# Nanobody substitutions against a DUF559 domain-containing protein

The target was a DUF559 domain-containing protein from Chloroflexota.

Target sequence: MKDLFRTDDPFERLWNALREHRLRPLKNRLAGDYPVDITLRARGGYLGIRCIEDEAACESPAALLPERWQLLQLPVERIRHDLNGCLRQIGAALVELGGSVLGLPTAET

Starting nanobody, numbered sequentially along the chain: DVQLQASGGGSVQAGGSLRLSCVASQNIFDAYALGWYRQVPGSQRERVALIFSSYTSYAGSVEGRFTISRDNAKNSIYLQMNNLKPEDSAVYYCRAQGIRQYWGQGTQVTVSS

Computed backbone of the complex, before any changes:
């Protein structure tokens, strides 16, 4: 049985959803020296996910990432209010990188 | 490589309306969140609206007045701007956000009182 005290933390909700979809996410890894909140294996590399609270335009940190790493930044409020859409975007990103998508919602119809 | 082209800017008096359009060179709506940003000289670009799937969000200053929408068949998003105010004057940019970042060219919106 799951923990009786459910978390409202958007990161934990995203983490648990990825595990329930059997994607084998890794927590709190480094892409080189750049911290990422969640890491997924993709064909030819890794997809890092950063949960952000940015209301202004963010600069992509692409120059800070090692080769074979790609980053998806997801606003915390979007995770909180549209977790399913975040999962679909993650799945689409893995397809774009040549990865396998098991159990995630497919493209919007 | 994705190209975004924004259009529909112009001059209007306060209380008026404008509709911005942004056309993507290919279908990216499954993998990219799309949105509108605006910039006044000397400031950072600020988010105005974002859309992905059925999710939309708005900056507090425009909520209730602006509506973002999309048309997948035309690879386009729109920003309907109603009840425009002088503080809405800015260069508006469309953006696609995924594992890559794409920006359209700006389109000027000028609201006179």
């Amino acid at each position: 049985m799951k923990d009786l005290f459910r978390t409202d933390d958007p990161f934990e909700r995203l983490w648990n959803a990825l595990r329930e979809h059997r994607l084998r996410p890794l927590k709190n890894r480094l892409a080189g020296d750049y911290p990422v909140d969640i890491t997924l294996r993709a064909r030819g590399g890794y997809l890092g996910i950063r949960c952000i609270e940015d209301e202004a335009a963010c600069e992509s940190p692409a120059a800070l990432l090692p080769e074979r790493w790609q980053l998806l930044q997801l606003p915390v409020e979007r995770i909180r209010h549209d977790l399913n859409g975040c999962l679909r975007q993650i799945g689409a990103a893995l397809v774009e990188l040549g990865g396998s998508v098991l159990g995630l919602p497919t493209a919007e119809t | 490589d994705v190209q975004l082209q924004a259009s529909g800017g112009g001059s209007v008096q306060a209380g008026g309306s404008l509709r911005l359009s942004c056309v993507a060179s290919q279908n990216i709506f499954d993998a990219y969140a799309l949105g509108w940003y605006r910039q006044v000289p000397g400031s950072q670009r600020e988010r105005v609206a974002l859309i992905f799937s059925s999710y939309t969000s708005y900056a507090g200053s425009v909520e209730g007045r602006f509506t973002i929408s999309r048309d997948n068949a035309k690879n386009s998003i729109y920003l309907q701007m109603n009840n425009l105010k002088p503080e809405d004057s800015a260069v508006y940019y469309c953006r696609a956000q995924g594992i890559r970042q794409y920006w359209g060219q700006g389109t000027q919106v000028t609201v006179s009182s």

All structures and outcomes below came from computational prediction, and none was checked by experiment.

## CDR2 and CDR3 contacts

The first design combined p.Phe52Ile in the binder's CDR2 with p.Arg100Lys in CDR3 and was predicted to bind far more weakly than the starting nanobody, which remained the working design. No reliable pose emerged. Binder Phe52 had rested against target Arg78, Gly85 and Gln89, whereas binder Arg100 had no consistent contact. Loss of the flat ring was therefore the likelier cause, although it was not tested alone.

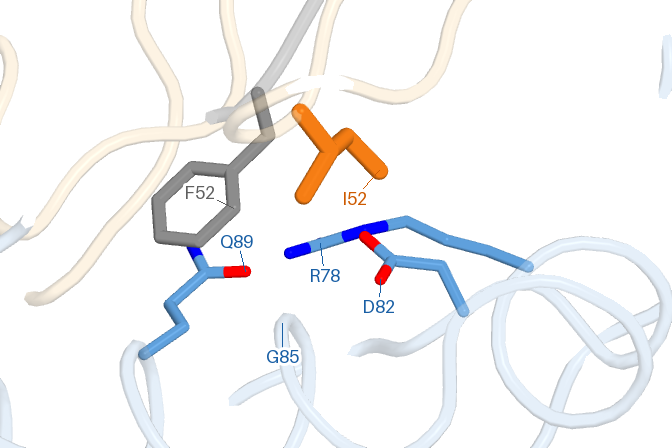
The p.Phe52Ile substitution is overlaid on the earlier pose, with the old side chain gray, the new one orange and target Arg78, Asp82, Gly85 and Gln89 blue. The close-ups each come from a single predicted structure, whose polar contacts are dashed; the text goes by what most predictions agree on, which may be fewer bonds.

Together, p.Tyr55Trp in CDR2 and p.Gln101Tyr in CDR3 were predicted to improve binding, and both entered the working design. Binder Trp55 kept the tyrosine's packing against target Arg78 and Asp82 and also reached Pro75. Where binder Gln101 had met only target Ser60, the new tyrosine lay along Glu59, Ser60 and Pro61 and hydrogen-bonded to Gln73. The salt bridge to target Glu55 passed from binder Arg47 to Arg95. Both larger rings plausibly covered more surface, but their contributions could not be separated.

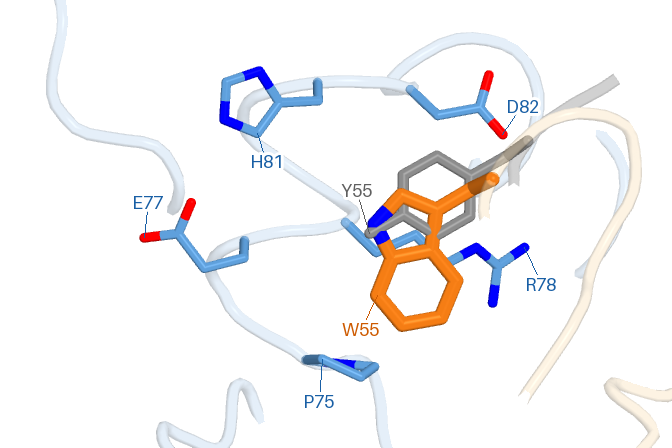
The p.Tyr55Trp substitution is shown with target Pro75, Glu77, Arg78, His81 and Asp82.

## CDR1 and CDR3 along the target helix and strand

A design carrying p.Tyr32Ser in CDR1 and p.Ile99Met in CDR3 ranked far worse than the working design. The complex could not be modelled with confidence. Binder Tyr32 had both packed against and hydrogen-bonded to target Glu96, while binder Ile99 had sat against target Gln70, Glu96 and Leu97. Serine was probably too short to replace the tyrosine, and flexible methionine may have fitted less snugly than isoleucine.

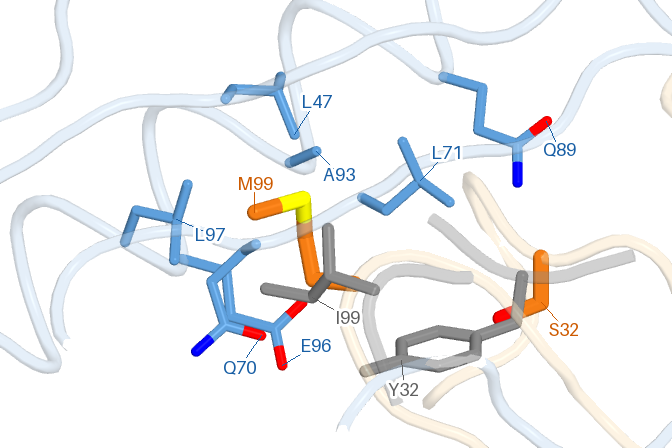
The p.Tyr32Ser and p.Ile99Met substitutions are overlaid on the earlier pose near target Gln70, Glu96 and Leu97.

Pairing p.Tyr32Thr with p.Gly98Phe in CDR3 was predicted to be very harmful. Again, the pose was uncertain. Threonine, like serine, offered a hydroxyl without the ring that had carried it to target Glu96. Binder Gly98 had only grazed target Leu71, Leu72 and Gln89, but this need not have meant there was room for a phenyl group.

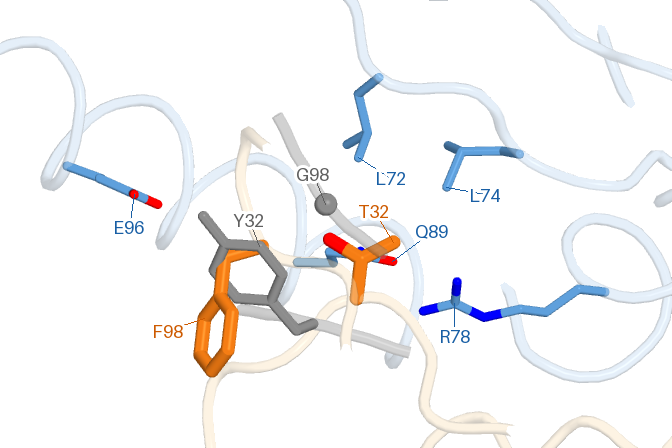
The p.Tyr32Thr and p.Gly98Phe substitutions are overlaid on the earlier pose near target Leu72, Gln89 and Glu96.

With p.Asp30Asn in CDR1 and p.Tyr101Met, the nanobody was expected to be a much weaker binder. It had no dependable placement on the target. Binder Asp30 had made only glancing contact with target Arg88, Gln89 and Ala92, so suspicion fell mainly on position 101. Methionine could neither present a flat face to the target loop nor reproduce the hydroxyl's bond to target Gln73.

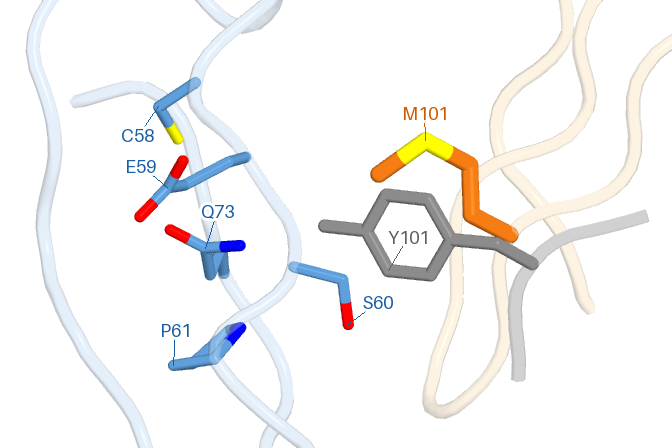
The p.Tyr101Met substitution is shown with target Glu59, Ser60, Pro61 and Gln73.

The CDR3 substitutions p.Gln97Asn and p.Tyr101Gln ranked far worse. Binder Asn97 kept a backbone hydrogen bond to target Gln89, but the shorter side chain engaged target Glu55 instead of the Gln73 backbone. Binder Gln101 hydrogen-bonded to target Ser60 without the tyrosine's packing, and binder Arg95 lost its salt bridge. The new polar contacts apparently did not compensate for releasing target Gln73 and uncovering the loop.

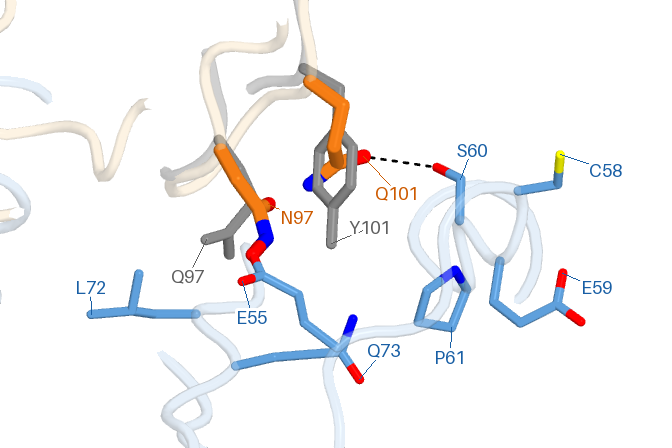
The p.Gln97Asn and p.Tyr101Gln substitutions are shown with target Glu55, Ser60 and Gln73.

## The surface around target Arg78

Introducing p.Ala31Leu in CDR1 alongside p.Trp55Glu was predicted to impair binding severely. No convincing complex was obtained. Binder Ala31 had bonded to target Gln89 through its backbone, a close approach that leucine might have crowded. Glutamate at binder position 55 could in principle have paired with target Arg78, but it removed a broad ring and brought negative charge near target Glu77 and Asp82.

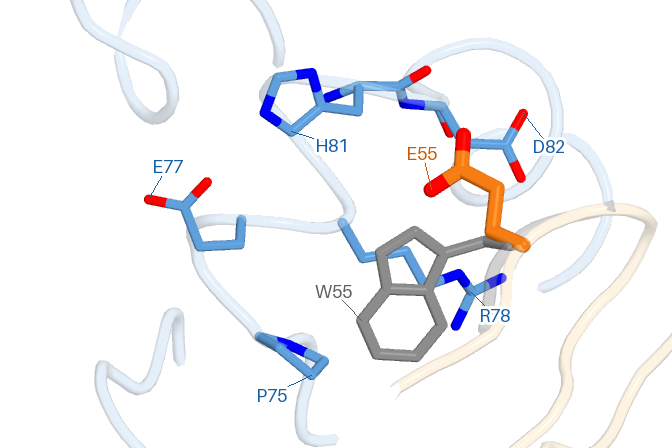
The p.Trp55Glu substitution is overlaid on the earlier pose near target Glu77, Arg78 and Asp82.

The design with p.Phe52Val and p.Gly98Tyr was also predicted to bind far more weakly. Its orientation on the target was unresolved. Valine probably could not span target Arg78, Gly85 and Gln89 as phenylalanine had, and tyrosine may have crowded the binder's CDR3. Each echoed an earlier unfavorable design, so either could have been responsible.

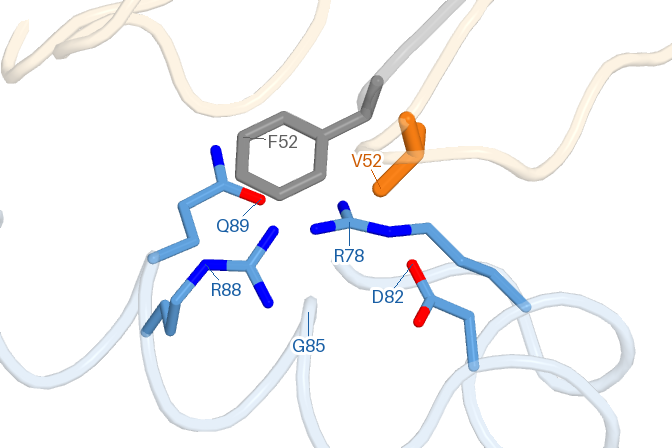
The p.Phe52Val substitution is overlaid on the earlier pose near target Arg78, Gly85 and Gln89.

Combining the CDR2 substitutions p.Leu50Ser and p.Phe52Tyr gave what was expected to be a stronger binder, and this became the working design. Binder Leu50 had merely packed against target Glu55, whereas Ser50 and Tyr52 both hydrogen-bonded to it, with the ring still on target Arg78. Hydroxyls plausibly suited the carboxylate better than hydrocarbon did, though neither substitution was isolated. Binder Ser53 and Ser54 also gained hydrogen bonds to target Asp82, and binder Asp30 formed a salt bridge with target Arg88. Binder Tyr32 lost its packing on target Glu96.

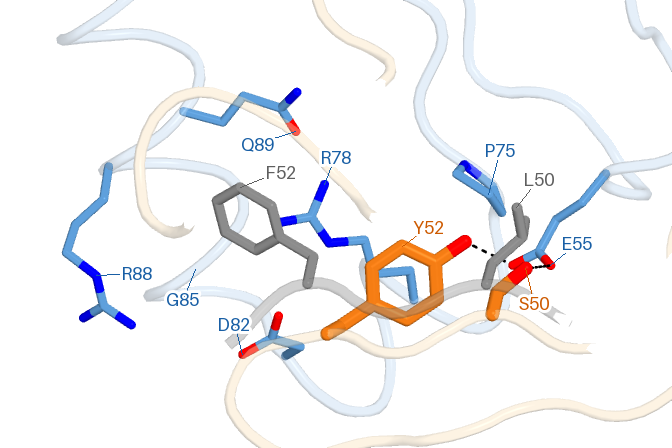
The p.Leu50Ser and p.Phe52Tyr substitutions are shown with target Glu55, Arg78 and Asp82.

## CDR3 and its CDR1 neighbors

The substitutions p.Ile99Val and p.Tyr101Asn ranked worse than this working design. Binder Val99 still met target Gln70 but no longer reached Glu96 or Leu97. Binder Asn101 only brushed target Ser60, where tyrosine had covered Cys58 to Ser60 and bonded to Gln73. Binder Trp103 also left target Cys58. New contacts, including a salt bridge from binder Arg47 to target Asp54, seemed insufficient to offset the lost packing.

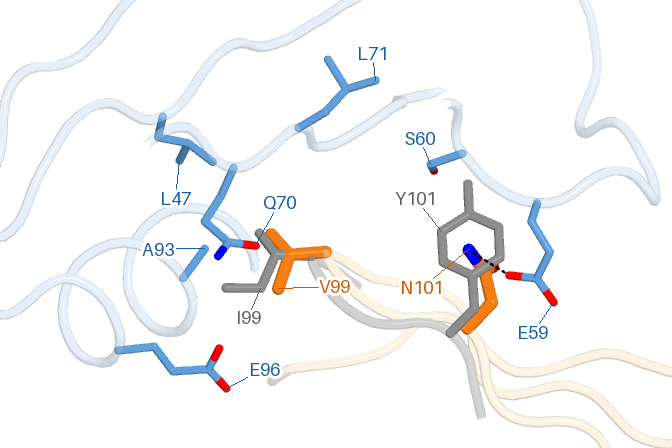
The p.Ile99Val and p.Tyr101Asn substitutions are shown with target Ser60, Gln70 and Glu96.

A design with p.Ala33Thr in CDR1 and p.Ile99Gly was predicted to bind more weakly. Binder Thr33 hydrogen-bonded to target Gln89, which alanine had scarcely reached, and nearby contacts shifted from polar bonds toward packing. Binder Gly99, lacking a side chain, only skimmed the target strand at Gln70 to Leu72. Vacating the partly hydrophobic site beside target Leu97 was a plausible cost.

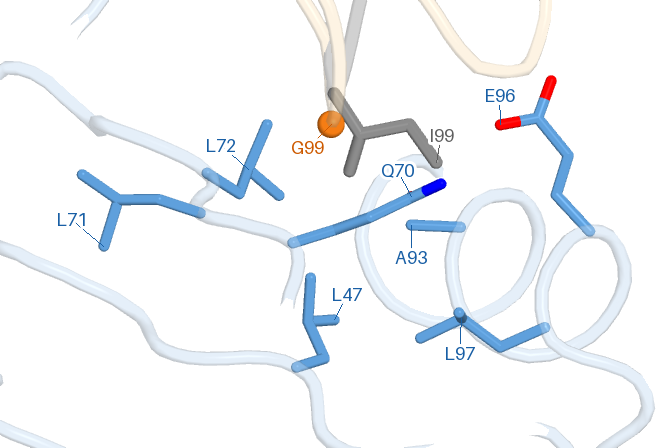
The p.Ile99Gly substitution is shown with target Gln70, Glu96 and Leu97.

The combination of p.Ala31Ile and p.Tyr101Pro was predicted to be highly harmful. It yielded no trustworthy pose. Branched isoleucine may have disturbed the backbone bond from binder position 31 to target Gln89. Proline removed the ring and hydroxyl that had engaged the target loop and Gln73, and it may also have distorted CDR3.

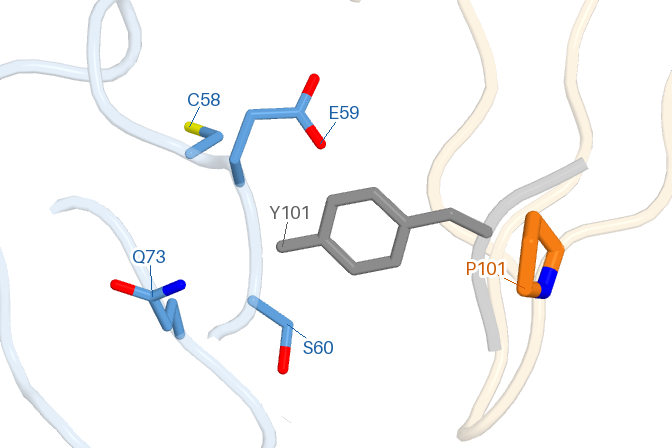
The p.Tyr101Pro substitution is shown with target Cys58, Glu59, Ser60 and Gln73.

## CDR2 and adjoining positions

With p.Trp55Asp and the CDR3 substitution p.Arg95Trp, the design ranked far worse. The binder could not be placed reliably. Binder Trp55 had lain against target Glu77, Arg78 and His81, a surface that a short carboxylate was unlikely to cover. Replacing binder Arg95 removed both a hydrogen-bond donor to the target Ala57 backbone and a positive charge beside an acidic loop.

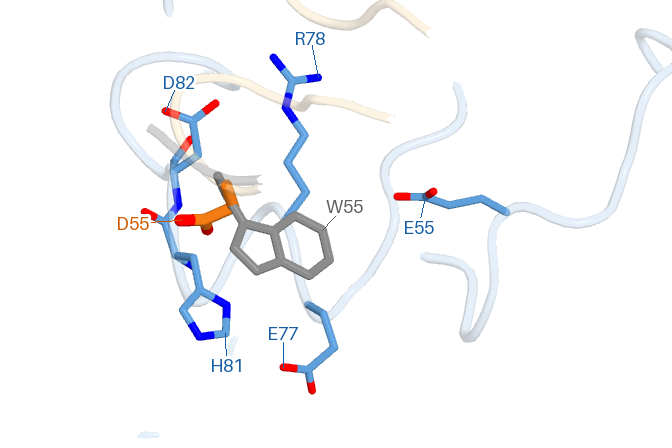
The p.Trp55Asp substitution is overlaid on the earlier pose near target Glu77, Arg78, His81 and Asp82.

Adding p.Ala33Trp and the CDR2 substitution p.Ser54Trp was predicted to impair binding. Binder Trp33 reached target Glu55, Leu74 and Pro75. Binder Trp54 packed against target His81 and Asp82, keeping a hydrogen bond to Asp82 but losing serine's bond to the His81 backbone. Polar contacts from binder Asp30, Tyr52 and Ser53 were lost while other contacts formed. This mixed exchange did not clearly explain the outcome.

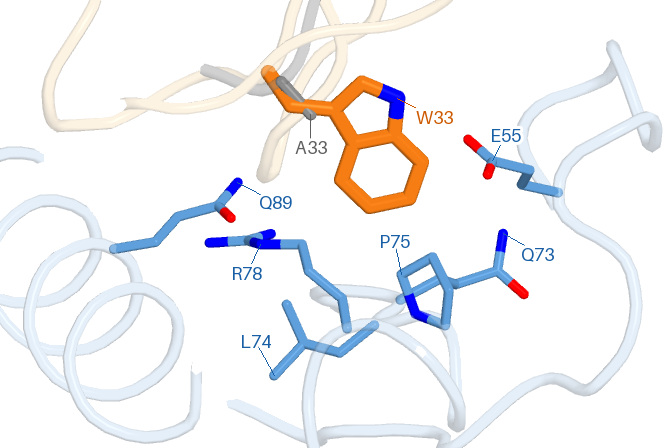
The p.Ala33Trp substitution is shown with target Glu55, Leu74 and Pro75.

On its own, p.Tyr52Trp was expected to give a weaker binder. The indole packed against target Arg78, Gly85 and Gln89 but lacked tyrosine's hydrogen bond to Glu55, and binder Ser53 and Ser54 both lost their bonds to target Asp82. The larger ring may have displaced CDR2, suggesting a size limit at this position.

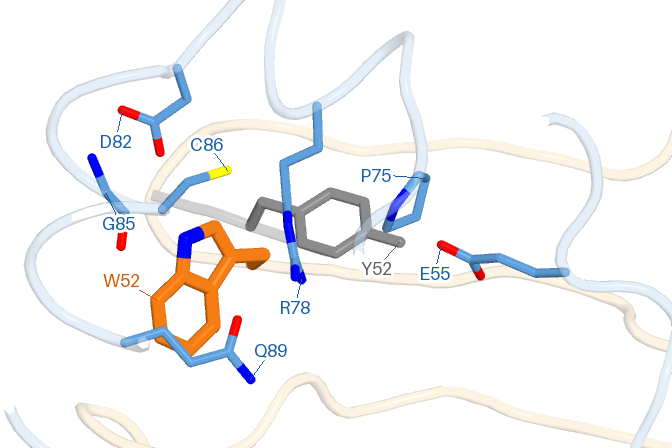
The p.Tyr52Trp substitution is shown with target Glu55, Arg78, Gly85 and Gln89.

The pair p.Ser54Thr and p.Ile99Lys was predicted to weaken binding greatly. No well-defined pose resulted. Threonine's extra methyl might have hindered the bonds from binder Ser54 to target His81 and Asp82. Lysine at binder position 99 placed a charge beside target Leu97, and any attraction to target Glu96 was not enough to rescue the design.

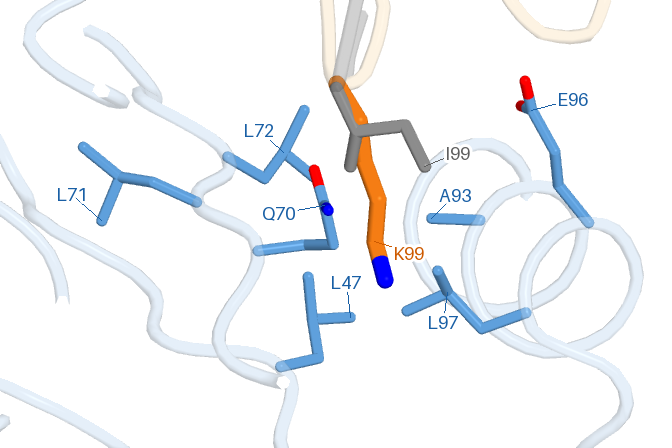
The p.Ile99Lys substitution is overlaid on the earlier pose near target Gln70, Glu96 and Leu97.

## Contacts around target Gln89

In CDR1, p.Asp30Met with p.Ala31Val ranked far worse. Binder Met30 packed against target Glu108, relieving a like-charge approach but giving up the salt bridge to target Arg88. Binder Val31 touched target Ala92 but lost the backbone bond to Gln89. Valine, leucine and isoleucine at position 31 had now all appeared in much poorer designs, consistent with limited room there, although each came with another substitution.

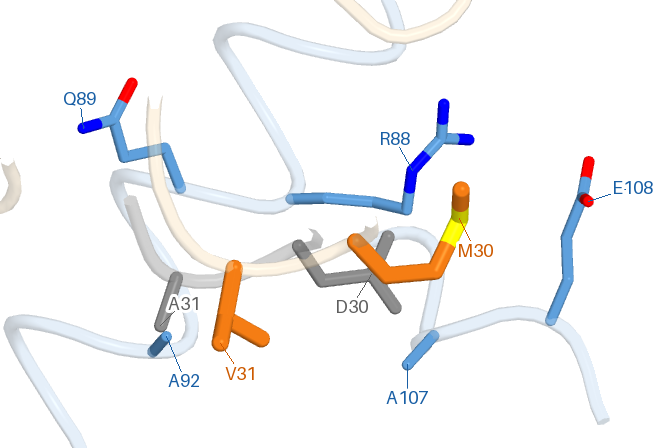
The p.Asp30Met and p.Ala31Val substitutions are shown with target Arg88, Gln89, Ala92 and Glu108.

The design combining p.Ser54Gly and p.Gln97Asn was expected to be a far weaker binder. Binder Gly54 made no lasting contact, and binder Asn97 again bonded to target Glu55 instead of the Gln73 backbone. Polar bonds from binder Asp30, Tyr32 and Ser53 also disappeared, suggesting that all three binder loops had loosened.

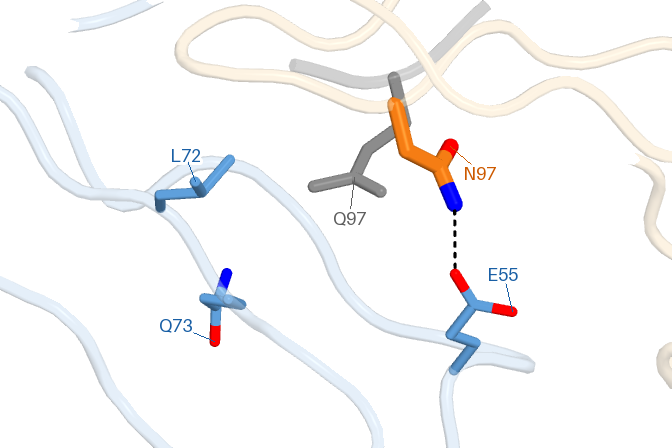
The p.Gln97Asn substitution is shown with target Glu55, Leu72 and Gln73.

Tested alone, p.Ala33Thr was predicted to be helpful and was carried forward. The binder threonine supplied a hydrogen bond to target Gln89 with little added bulk. Binder Ala31, Tyr32 and Tyr52 gained packing on target Ala92, Glu96 and Gly85, respectively. The bonds from binder Asp30 to target Arg88, binder Tyr52 to target Glu55 and binder Ser53 to target Asp82 were lost, so these appeared dispensable. Because the earlier Thr33 design differed only by p.Ile99Gly, its poorer ranking could be assigned to removing the isoleucine.

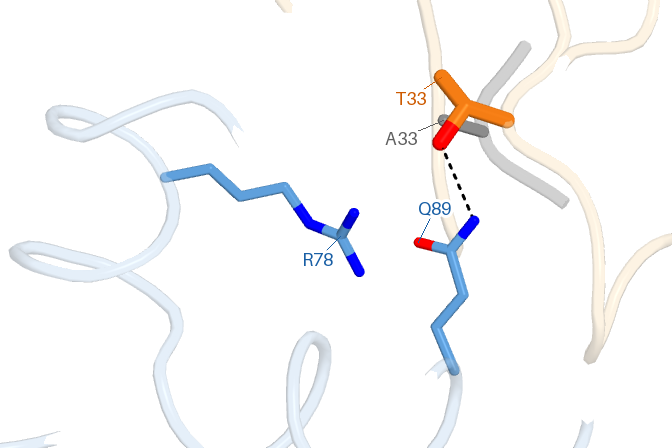
The p.Ala33Thr substitution is shown with target Arg78 and Gln89.

## The complete interface

The best design carried p.Ala33Thr, p.Leu50Ser, p.Phe52Tyr, p.Tyr55Trp and p.Gln101Tyr. It ranked far better than the starting nanobody, and its interface was predicted with confidence.

Final sequence: DVQLQASGGGSVQAGGSLRLSCVASQNIFDAYTLGWYRQVPGSQRERVASIYSSWTSYAGSVEGRFTISRDNAKNSIYLQMNNLKPEDSAVYYCRAQGIRYYWGQGTQVTVSS

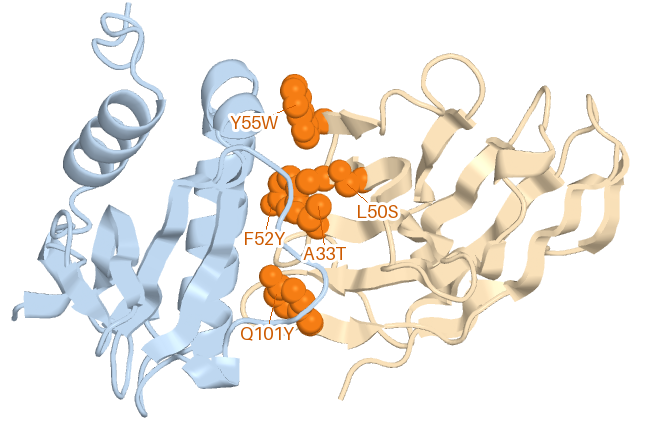
The whole final complex is shown with the target pale blue, the binder pale orange and side chains that differ from the start as orange spheres.

The predictions favored aromatic binder residues over broad target surfaces: Tyr52 across target Arg78, Gly85 and Gln89, Trp55 against target Glu77, Arg78, His81 and Asp82, and Tyr32 on target Glu96. Binder Tyr101 covered target Cys58 to Ser60 while bonding to Gln73, and binder Ile99 filled the site beside target Leu97. Between these anchors, small hydroxyl-bearing residues were favored, with Thr33 facing target Gln89 and Ser50 facing target Glu55. Binder Ala31 bonded to target Gln89 through its backbone, and binder Arg95 bonded to the backbone of target Ala56 and Ala57.

The predictions most directly disfavored tryptophan at binder position 52 and glycine at 99. Paired substitutions gave less certain grounds for avoiding non-aromatic residues at binder positions 32, 52 and 101, acids at 55, lysine at 99, added bulk at 31 and 98, tryptophan at 33, and replacement of Ser54, Arg95 or Gln97.